# Mutating an antibody Fv against a bacterial helix-turn-helix protein

The target, a bacterial helix-turn-helix protein: MKKGGEPDIRERFGAAVRDRRESLHLTQEEFADRAGIHRTYLSDIERGTRNPSLINIERVATALDLKPSELFKRIEQG

The starting Fv, with heavy (HC) and light (LC) chains each numbered sequentially: VH: QVQLVESGGGSVQPGRSLRLSCEASGFSITWYRMHWVRQPPGKGLEWVSSISSSGSVTAYADSVKGRFTISRDNARNSLYLQMNSLRLEDTAFYYCAKEKPGSSDSGMALDYWGQGTLVTVSS VL: QSVLTQPPSASGTPGQRVTISCSGSSSNFGAGYVYWYQQLPGTAPKLLIYRNDERPSGVPDRFSGSRSGTSASLAISGLRSEDEADYYCAAEENPSSYTGVFGTGTKVTVL

Structure prediction before any mutation:
Amino acid sequence: MKKGGEPDIRERFGAAVRDRRESLHLTQEEFADRAGIHRTYLSDIERGTRNPSLINIERVATALDLKPSELFKRIEQG
Amino acid sequence: QVQLVESGGGSVQPGRSLRLSCEASGFSITWYRMHWVRQPPGKGLEWVSSISSSGSVTAYADSVKGRFTISRDNARNSLYLQMNSLRLEDTAFYYCAKEKPGSSDSGMALDYWGQGTLVTVSS
Amino acid sequence: QSVLTQPPSASGTPGQRVTISCSGSSSNFGAGYVYWYQQLPGTAPKLLIYRNDERPSGVPDRFSGSRSGTSASLAISGLRSEDEADYYCAAEENPSSYTGVFGTGTKVTVL
Repeated sequence: MKKGGEPDIRERFGAAVRDRRESLHLTQEEFADRAGIHRTYLSDIERGTRNPSLINIERVATALDLKPSELFKRIEQG
Repeated sequence: QVQLVESGGGSVQPGRSLRLSCEASGFSITWYRMHWVRQPPGKGLEWVSSISSSGSVTAYADSVKGRFTISRDNARNSLYLQMNSLRLEDTAFYYCAKEKPGSSDSGMALDYWGQGTLVTVSS
Repeated sequence: QSVLTQPPSASGTPGQRVTISCSGSSSNFGAGYVYWYQQLPGTAPKLLIYRNDERPSGVPDRFSGSRSGTSASLAISGLRSEDEADYYCAAEENPSSYTGVFGTGTKVTVL
């Protein structure tokens, strides 16, 4: 079955971040506290409207108990 | 272009089971939380269930907990609802819906819906 | 489970402004958002407003949403005959449960 085009990398990253956060049963506020990032910035990441810096990618991954490589594997594999 | 198509509805007696399917085209469900929403004929909308993009987190309305199971097959671009121990009050049109990406605290931005499939439970 | 309460009906004449209320609780409207759906007769619901007041592409700006505390409102300005439909608000039950809830629904009649 034809699936159509893939969303851009910001949207795929946001989806992976949100999925992992939900699996850890964290609210955005709790996650933002862990990562040291404002909740609105995190919300924008999860929406796929923010292109986060490398440093913030690492902060996000660490707050999710993941290496950045593990987070990106989800994005690449789907 | 974007389309969700539900199937598997029908008439069954109370206590029986049905399995609903939803096939997506024009986009990949892989990246989105997906939902089932139902509507008894002539009545309002009732949220039923949701499932995270990987399938790792599921949620259910109290009225269906323990009886319904949501699942997805991202490789087949399909969403499912296994409905066991059906009751008269489960009679409804069942819609599958795609969540719009972007808010971690919101499961209710449902931007694409199927046409629905009718489930009738009657003795 | 909580209930989002809407008036069962509302009406207006073409060109008028109609508002529809949606009453929830702090668990629905605290950290979460309000959404609105239009359902034309015999069709699936359509997302009309998301995140309290944002319109998806293709929704005319005569539809507007607002929220204050545990109350939300949908306004339809310049009412048209094609706006005759059922309207539902929606929200998350609470952030940690990932469960949704719809309002009781409002039938808008264009007189």

Every structure here is modeled, and every verdict on binding is a prediction from those models, not a measurement.

## HC Y32R and HC P101G

HC Tyr32 grazes target Pro7 and Arg18, while HC Pro101 lies at the edge of target Arg18 and Arg47. Replacing them with arginine and glycine gives a poorer predicted binder, so the starting Fv remains the template, the best design so far. The mutant has no reliable pose. Added positive charge near an arginine or a looser loop could be responsible.

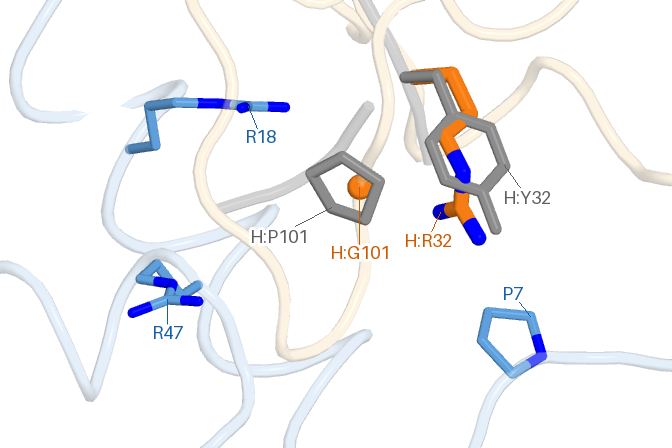
HC Y32R and P101G laid onto the template's pose near target Pro7, Arg18 and Arg47, with old side chains gray, new ones orange and target residues blue. These views use one predicted model apiece and draw its polar contacts as dashes; the text counts only contacts that most of the models share.

## HC W31Y and HC S53L

HC Trp31 rests against target Glu6, Pro7, Arg12, Ala15, Ile75 and Gly78, and HC Ser53 hydrogen-bonds to target Asp19. Together the mutations are predicted to destabilize the complex. The new contacts are uncertain, but tyrosine offers less surface than tryptophan and leucine lacks a hydroxyl, so either may contribute.

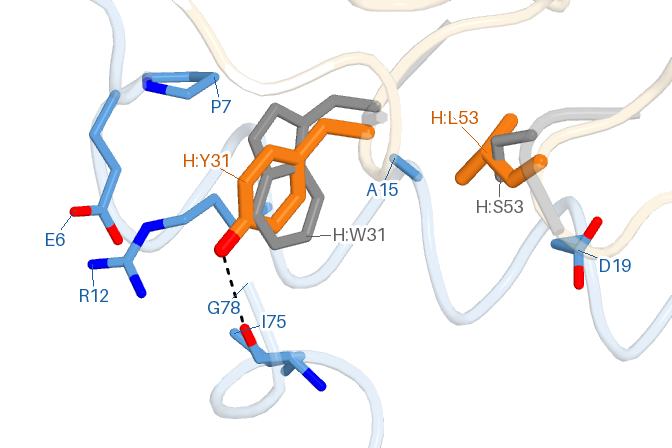
HC W31Y and S53L with target Pro7, Arg12, Ala15, Asp19 and Ile75.

## HC S28P

HC Ser28, in CDR-H1, has no lasting contact with the target. Proline here is a predicted gain, and this mutant becomes the template. The ring lies against target Lys3, Gly5, Glu6 and Pro7, while HC Thr30 gains hydrogen bonds to target Arg74 and the Gly78 backbone. Proline restricts backbone rotation, so it may both add surface and set the loop in a useful shape.

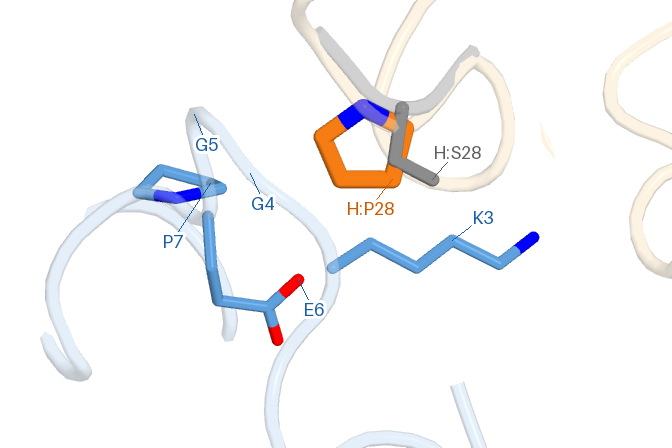
HC S28P beside target Lys3 through Pro7.

## HC Y32F

HC Tyr32 only brushes target Pro7, and phenylalanine removes just its hydroxyl. The result is a large predicted loss, with no dependable pose. So faint a contact does not explain this; the hydroxyl may support the antibody's own loop structure.

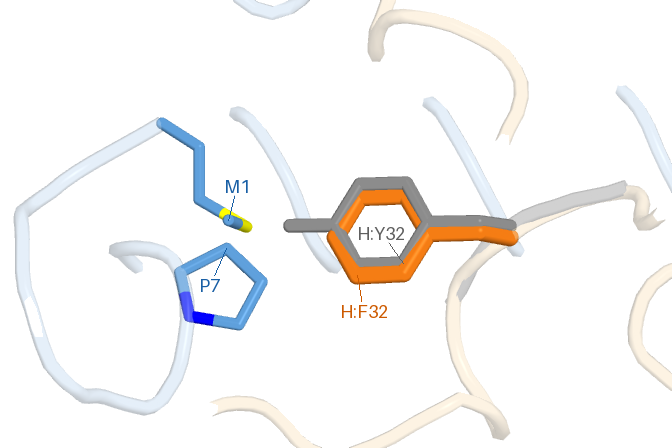
HC Y32F with target Met1 and Pro7.

## HC P28S and HC P101R

HC Pro28 lies along target Lys3 and Gly5 through Pro7, and HC Pro101 leans on target Arg47. This mutant scores far below the template and cannot be placed with confidence. It undoes the earlier gain and may bring like charges together, though the two effects cannot be separated.

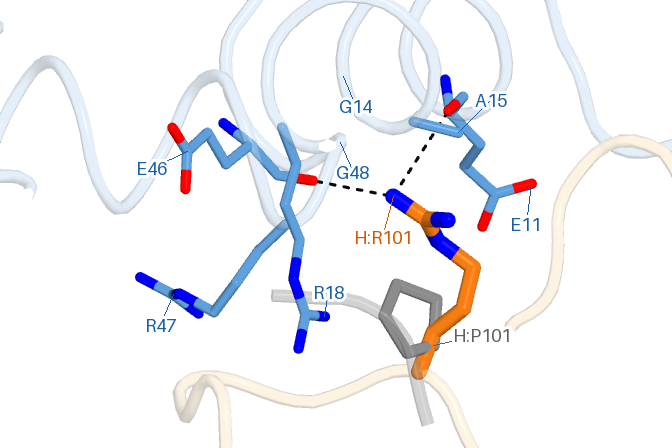
HC P101R with target Glu11, Arg18, Glu46 and Arg47.

## HC P28S and LC Y98P

The same reversion of HC Pro28 now accompanies a mutation of LC Tyr98, which sits against target Glu22. The pair is predicted to be strongly deleterious. No trustworthy pose emerges, but packing is plausibly lost at both sites, and proline may distort CDR-L3.

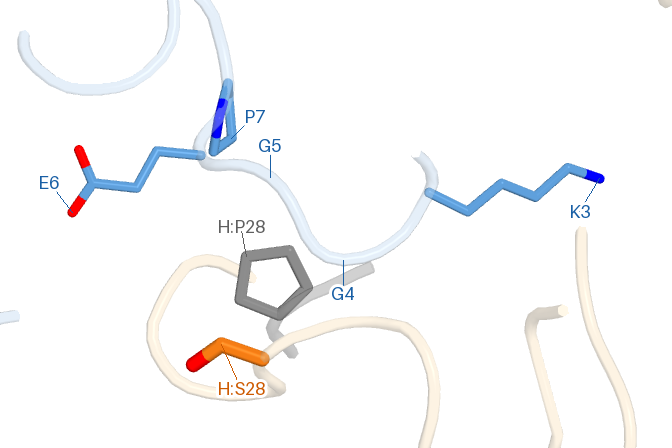
HC P28S beside target Lys3 through Pro7.

## HC S54N

HC Ser54, in CDR-H2, hydrogen-bonds to target Asp19 through both backbone and side chain. Asparagine makes a much poorer predicted binder, whose contacts are unresolved. An amide can also donate hydrogen bonds, but its longer reach probably fits badly around this carboxylate.

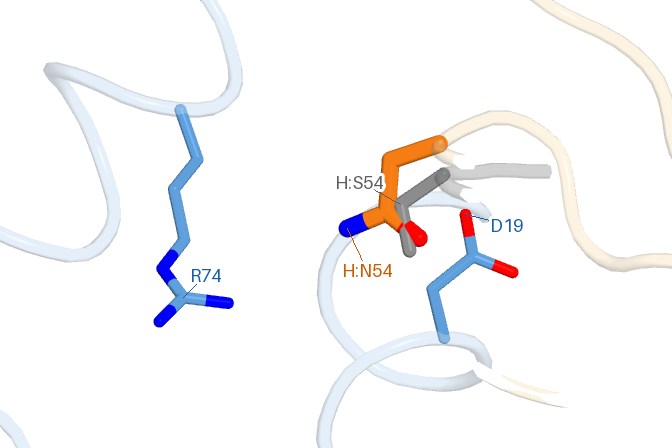
HC S54N with target Asp19 and Arg74.

## HC S53M

The hydroxyl of HC Ser53 also bonds to target Asp19. With methionine, the mutant scores below the template. HC Met53 touches target Ala15, Ala16 and Asp19 and makes a backbone bond to the aspartate, but HC Thr30 loses its bonds to target Arg74 and Gly78. The added packing apparently fails to repay the lost polar contacts.

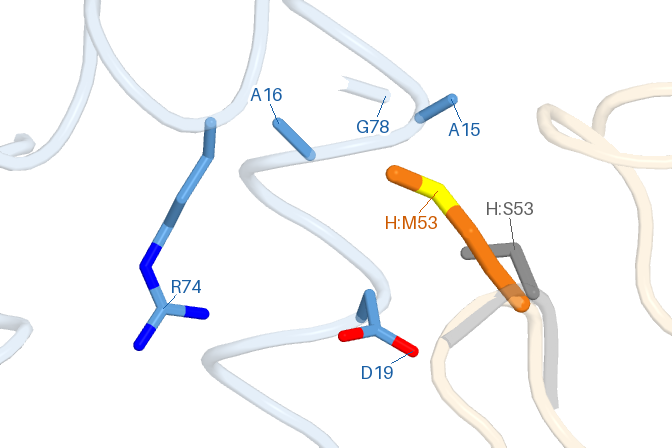
HC S53M with target Ala15, Ala16, Asp19, Arg74 and Gly78.

## HC S103G and HC G107N

In CDR-H3, HC Ser103 skims target Arg18, Gln28 and Glu46, while HC Gly107 has no persistent partner. The mutations are predicted to stabilize the complex, and both enter the template.

Target Arg18 now hydrogen-bonds to HC Asn107, HC Ser106 and the backbones of HC Gly102 and Gly103, and it also meets HC Arg33. Glycine may let the loop turn its carbonyls toward the arginine while asparagine adds an acceptor, but neither mutation is tested alone.

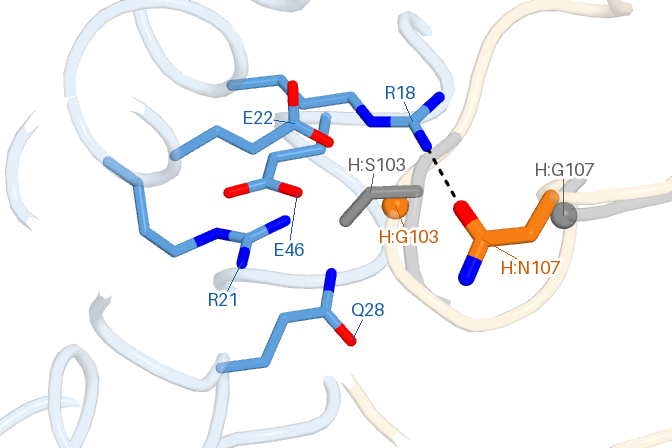
HC S103G and G107N with target Arg18, Glu22, Gln28 and Glu46.

## HC P101I

HC Pro101 now makes only glancing contact with target Glu46 and Arg47. Isoleucine is predicted to be deleterious. It settles against target Glu11 and Arg47, while HC Arg33 loses its packing with target Arg18, suggesting a disturbed fit around that arginine.

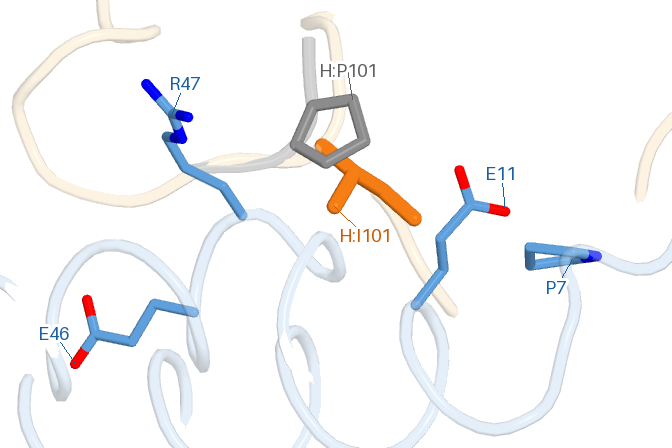
HC P101I with target Pro7, Glu11, Glu46 and Arg47.

## HC P101I and HC N107I

Isoleucine again replaces HC Pro101, near target Glu46 and Arg47, and also replaces HC Asn107, which bonds to target Arg18. This mutant is a better predicted binder and becomes the template.

The pose shifts: HC Ile101 meets target Pro7 and Glu11, and HC Ile107 scarcely reaches target Arg18. HC Ser104 gains a backbone bond to target Arg18, a hydrogen bond to target Ser43 and packing against target Glu46. In exchange, HC Pro28, Trp31 and Arg33 lose packing with target Pro7, Ala15 and Arg18, respectively.

Since HC P101I alone is a predicted loss, HC N107I makes the difference in this background, perhaps by letting the loop reseat. Whether it would help alone is unknown.

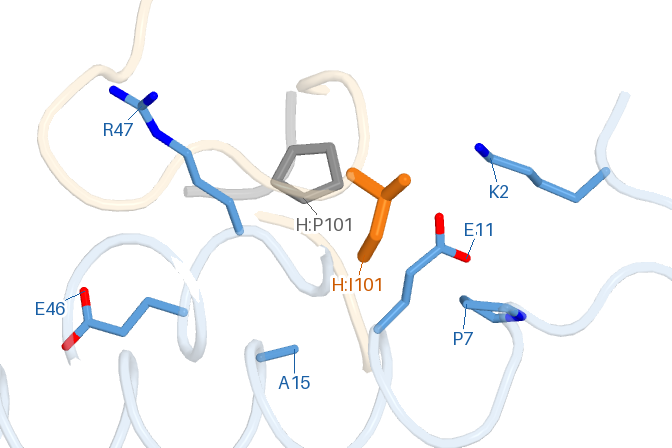
HC P101I with target Pro7, Glu11, Ala15, Glu46 and Arg47.

## HC D105E

HC Asp105 forms a salt bridge with target Arg47. Glutamate, one methylene longer, brings a large predicted loss. It bonds to target Ser43 instead, and HC Ser104 loses its hold on target Ser43, Glu46 and Arg47. With charge unchanged, reach seems to be what matters.

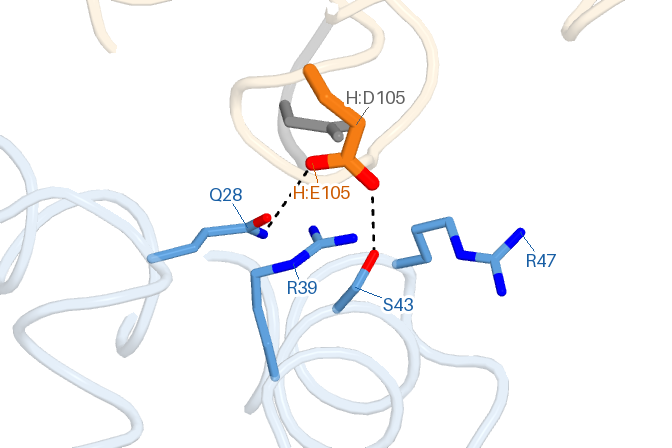
HC D105E with target Gln28, Arg39, Ser43 and Arg47.

## HC S53M and LC E92D

HC Ser53 holds target Asp19 through backbone and hydroxyl, whereas LC Glu92 makes no consistent target contact. The pair is predicted to destabilize the complex greatly. LC Asp92 finds no partner either. HC Met53 again covers target Ala15, Ala16 and Asp19 as the HC Thr30 bonds disappear, making methionine the likelier cause.

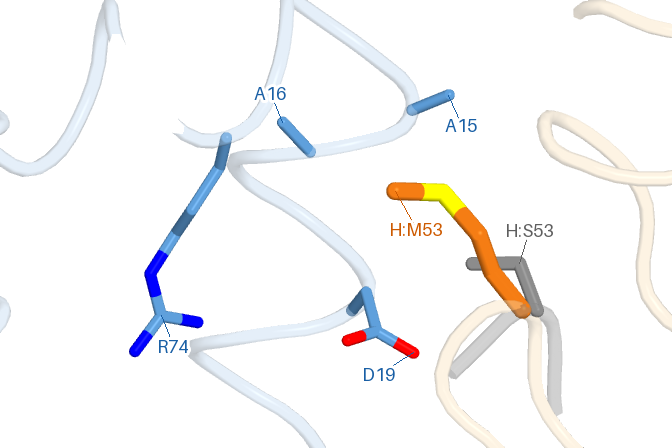
HC S53M with target Ala15, Ala16, Asp19 and Arg74.

## HC S53M and LC A31S

Here HC Ser53, bonded to target Asp19, changes along with LC Ala31, which does not steadily engage the target. The mutant scores far below the template. LC Ser31 adds no contact, and HC Met53 packs as before but lacks even the backbone bond. The HC Thr30 bonds vanish once more, suggesting that bulk in CDR-H2 unsettles neighboring CDR-H1.

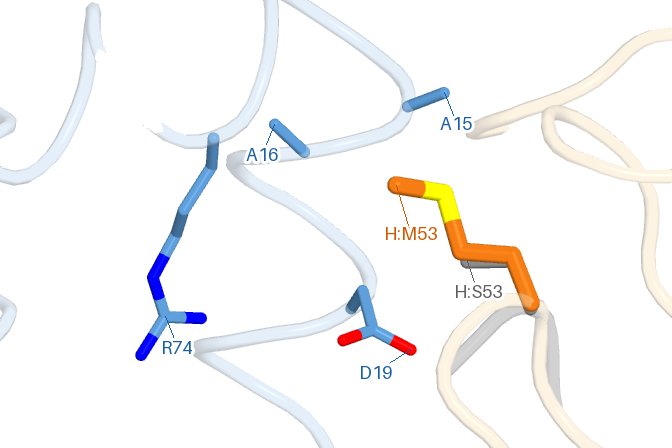
HC S53M near target Ala15, Ala16, Asp19 and Arg74.

## HC G26W and HC T30E

HC Gly26 lightly touches target Gly5, and HC Thr30 hydrogen-bonds to target Arg74 and the Gly78 backbone. Mutating both gives a much poorer predicted binder. HC Trp26 gains packing and a backbone bond with target Lys2, but HC Glu30 merely rests against target Gly78, and HC Trp31 loses contact with target Arg74. The threonine's bonds probably outweigh a new contact near the chain's end, although neither mutation is isolated.

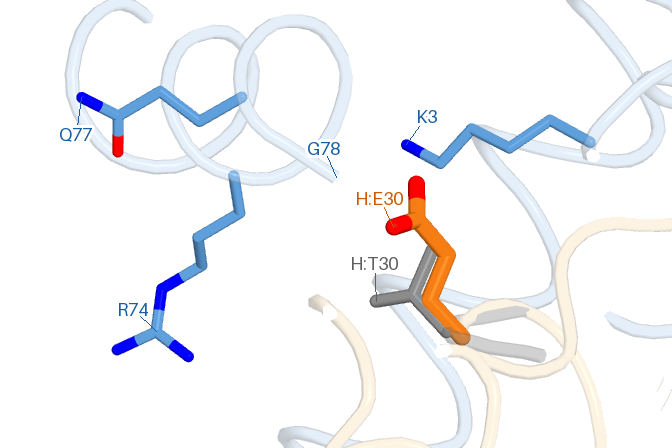
HC T30E with target Lys3, Arg74, Gln77 and Gly78.

## HC S52R

HC Ser52 is another hydrogen-bond partner of target Asp19. Arginine is predicted to be highly deleterious and leaves the pose uncertain. Its charge complements aspartate, but it is probably too large for the site.

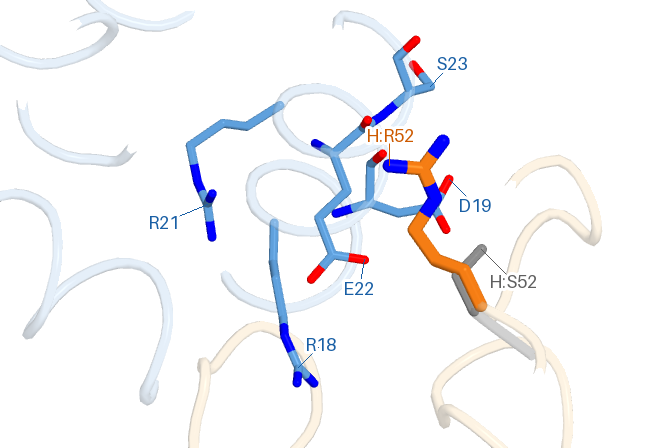
HC S52R laid onto the template's pose near target Arg18, Asp19, Arg21 and Glu22.

## HC P28N and HC S52H

HC Pro28 contacts target Gly5 and Glu6, and HC Ser52 bonds to target Asp19. A large predicted loss follows their replacement, with no reliable pose to inspect. Losing the proline and crowding the aspartate would both fit earlier results.

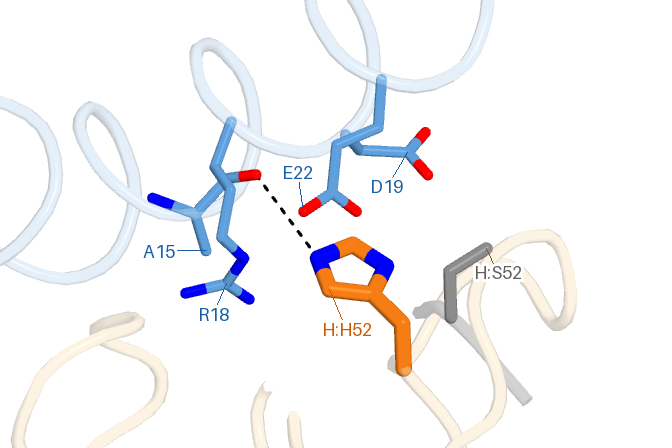
HC S52H with target Ala15, Arg18, Asp19 and Glu22.

## The final design: HC S28P, P101I, S103G and G107I

The best design is the template established by HC P101I and N107I. It is a far better predicted binder than the starting Fv, with a confidently modeled interface and an unchanged LC.

Its sequence: VH: QVQLVESGGGSVQPGRSLRLSCEASGFPITWYRMHWVRQPPGKGLEWVSSISSSGSVTAYADSVKGRFTISRDNARNSLYLQMNSLRLEDTAFYYCAKEKIGGSDSIMALDYWGQGTLVTVSS VL: QSVLTQPPSASGTPGQRVTISCSGSSSNFGAGYVYWYQQLPGTAPKLLIYRNDERPSGVPDRFSGSRSGTSASLAISGLRSEDEADYYCAAEENPSSYTGVFGTGTKVTVL

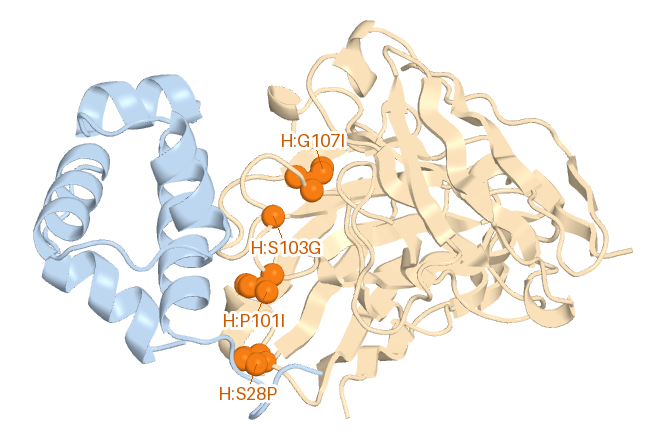
The final complex, with the target pale blue, the binder pale orange and side chains that differ from the start as orange spheres.

## What this target wants

Around target Asp19, the predictions favor small hydroxyl side chains: HC Ser52, Ser53 and Ser54. Every mutant with a larger residue there scores below its template. In CDR-H1 they favor rigid HC Pro28 against the target's N-terminal loop, HC Thr30 bonding to target Arg74 and Gly78, and the broad ring of HC Trp31. HC Tyr32 is best left with its hydroxyl.

In CDR-H3, the favored combination is HC Gly103 with hydrophobic HC Ile101 and Ile107, in a loop whose backbone bonds to target Arg18 at HC Ser104 and Ser106. Modeled salt bridges join HC Asp105 to target Arg47, HC Glu99 to target Arg18 and HC Arg33 to target Glu22, though only the first is probed by mutation. LC Tyr33 and Tyr98 add contacts with target Arg47 and Glu22, respectively.

The predictions argue against crowding target Asp19, lengthening HC Asp105, or trading the hydrogen bonds of HC Thr30 for extra packing.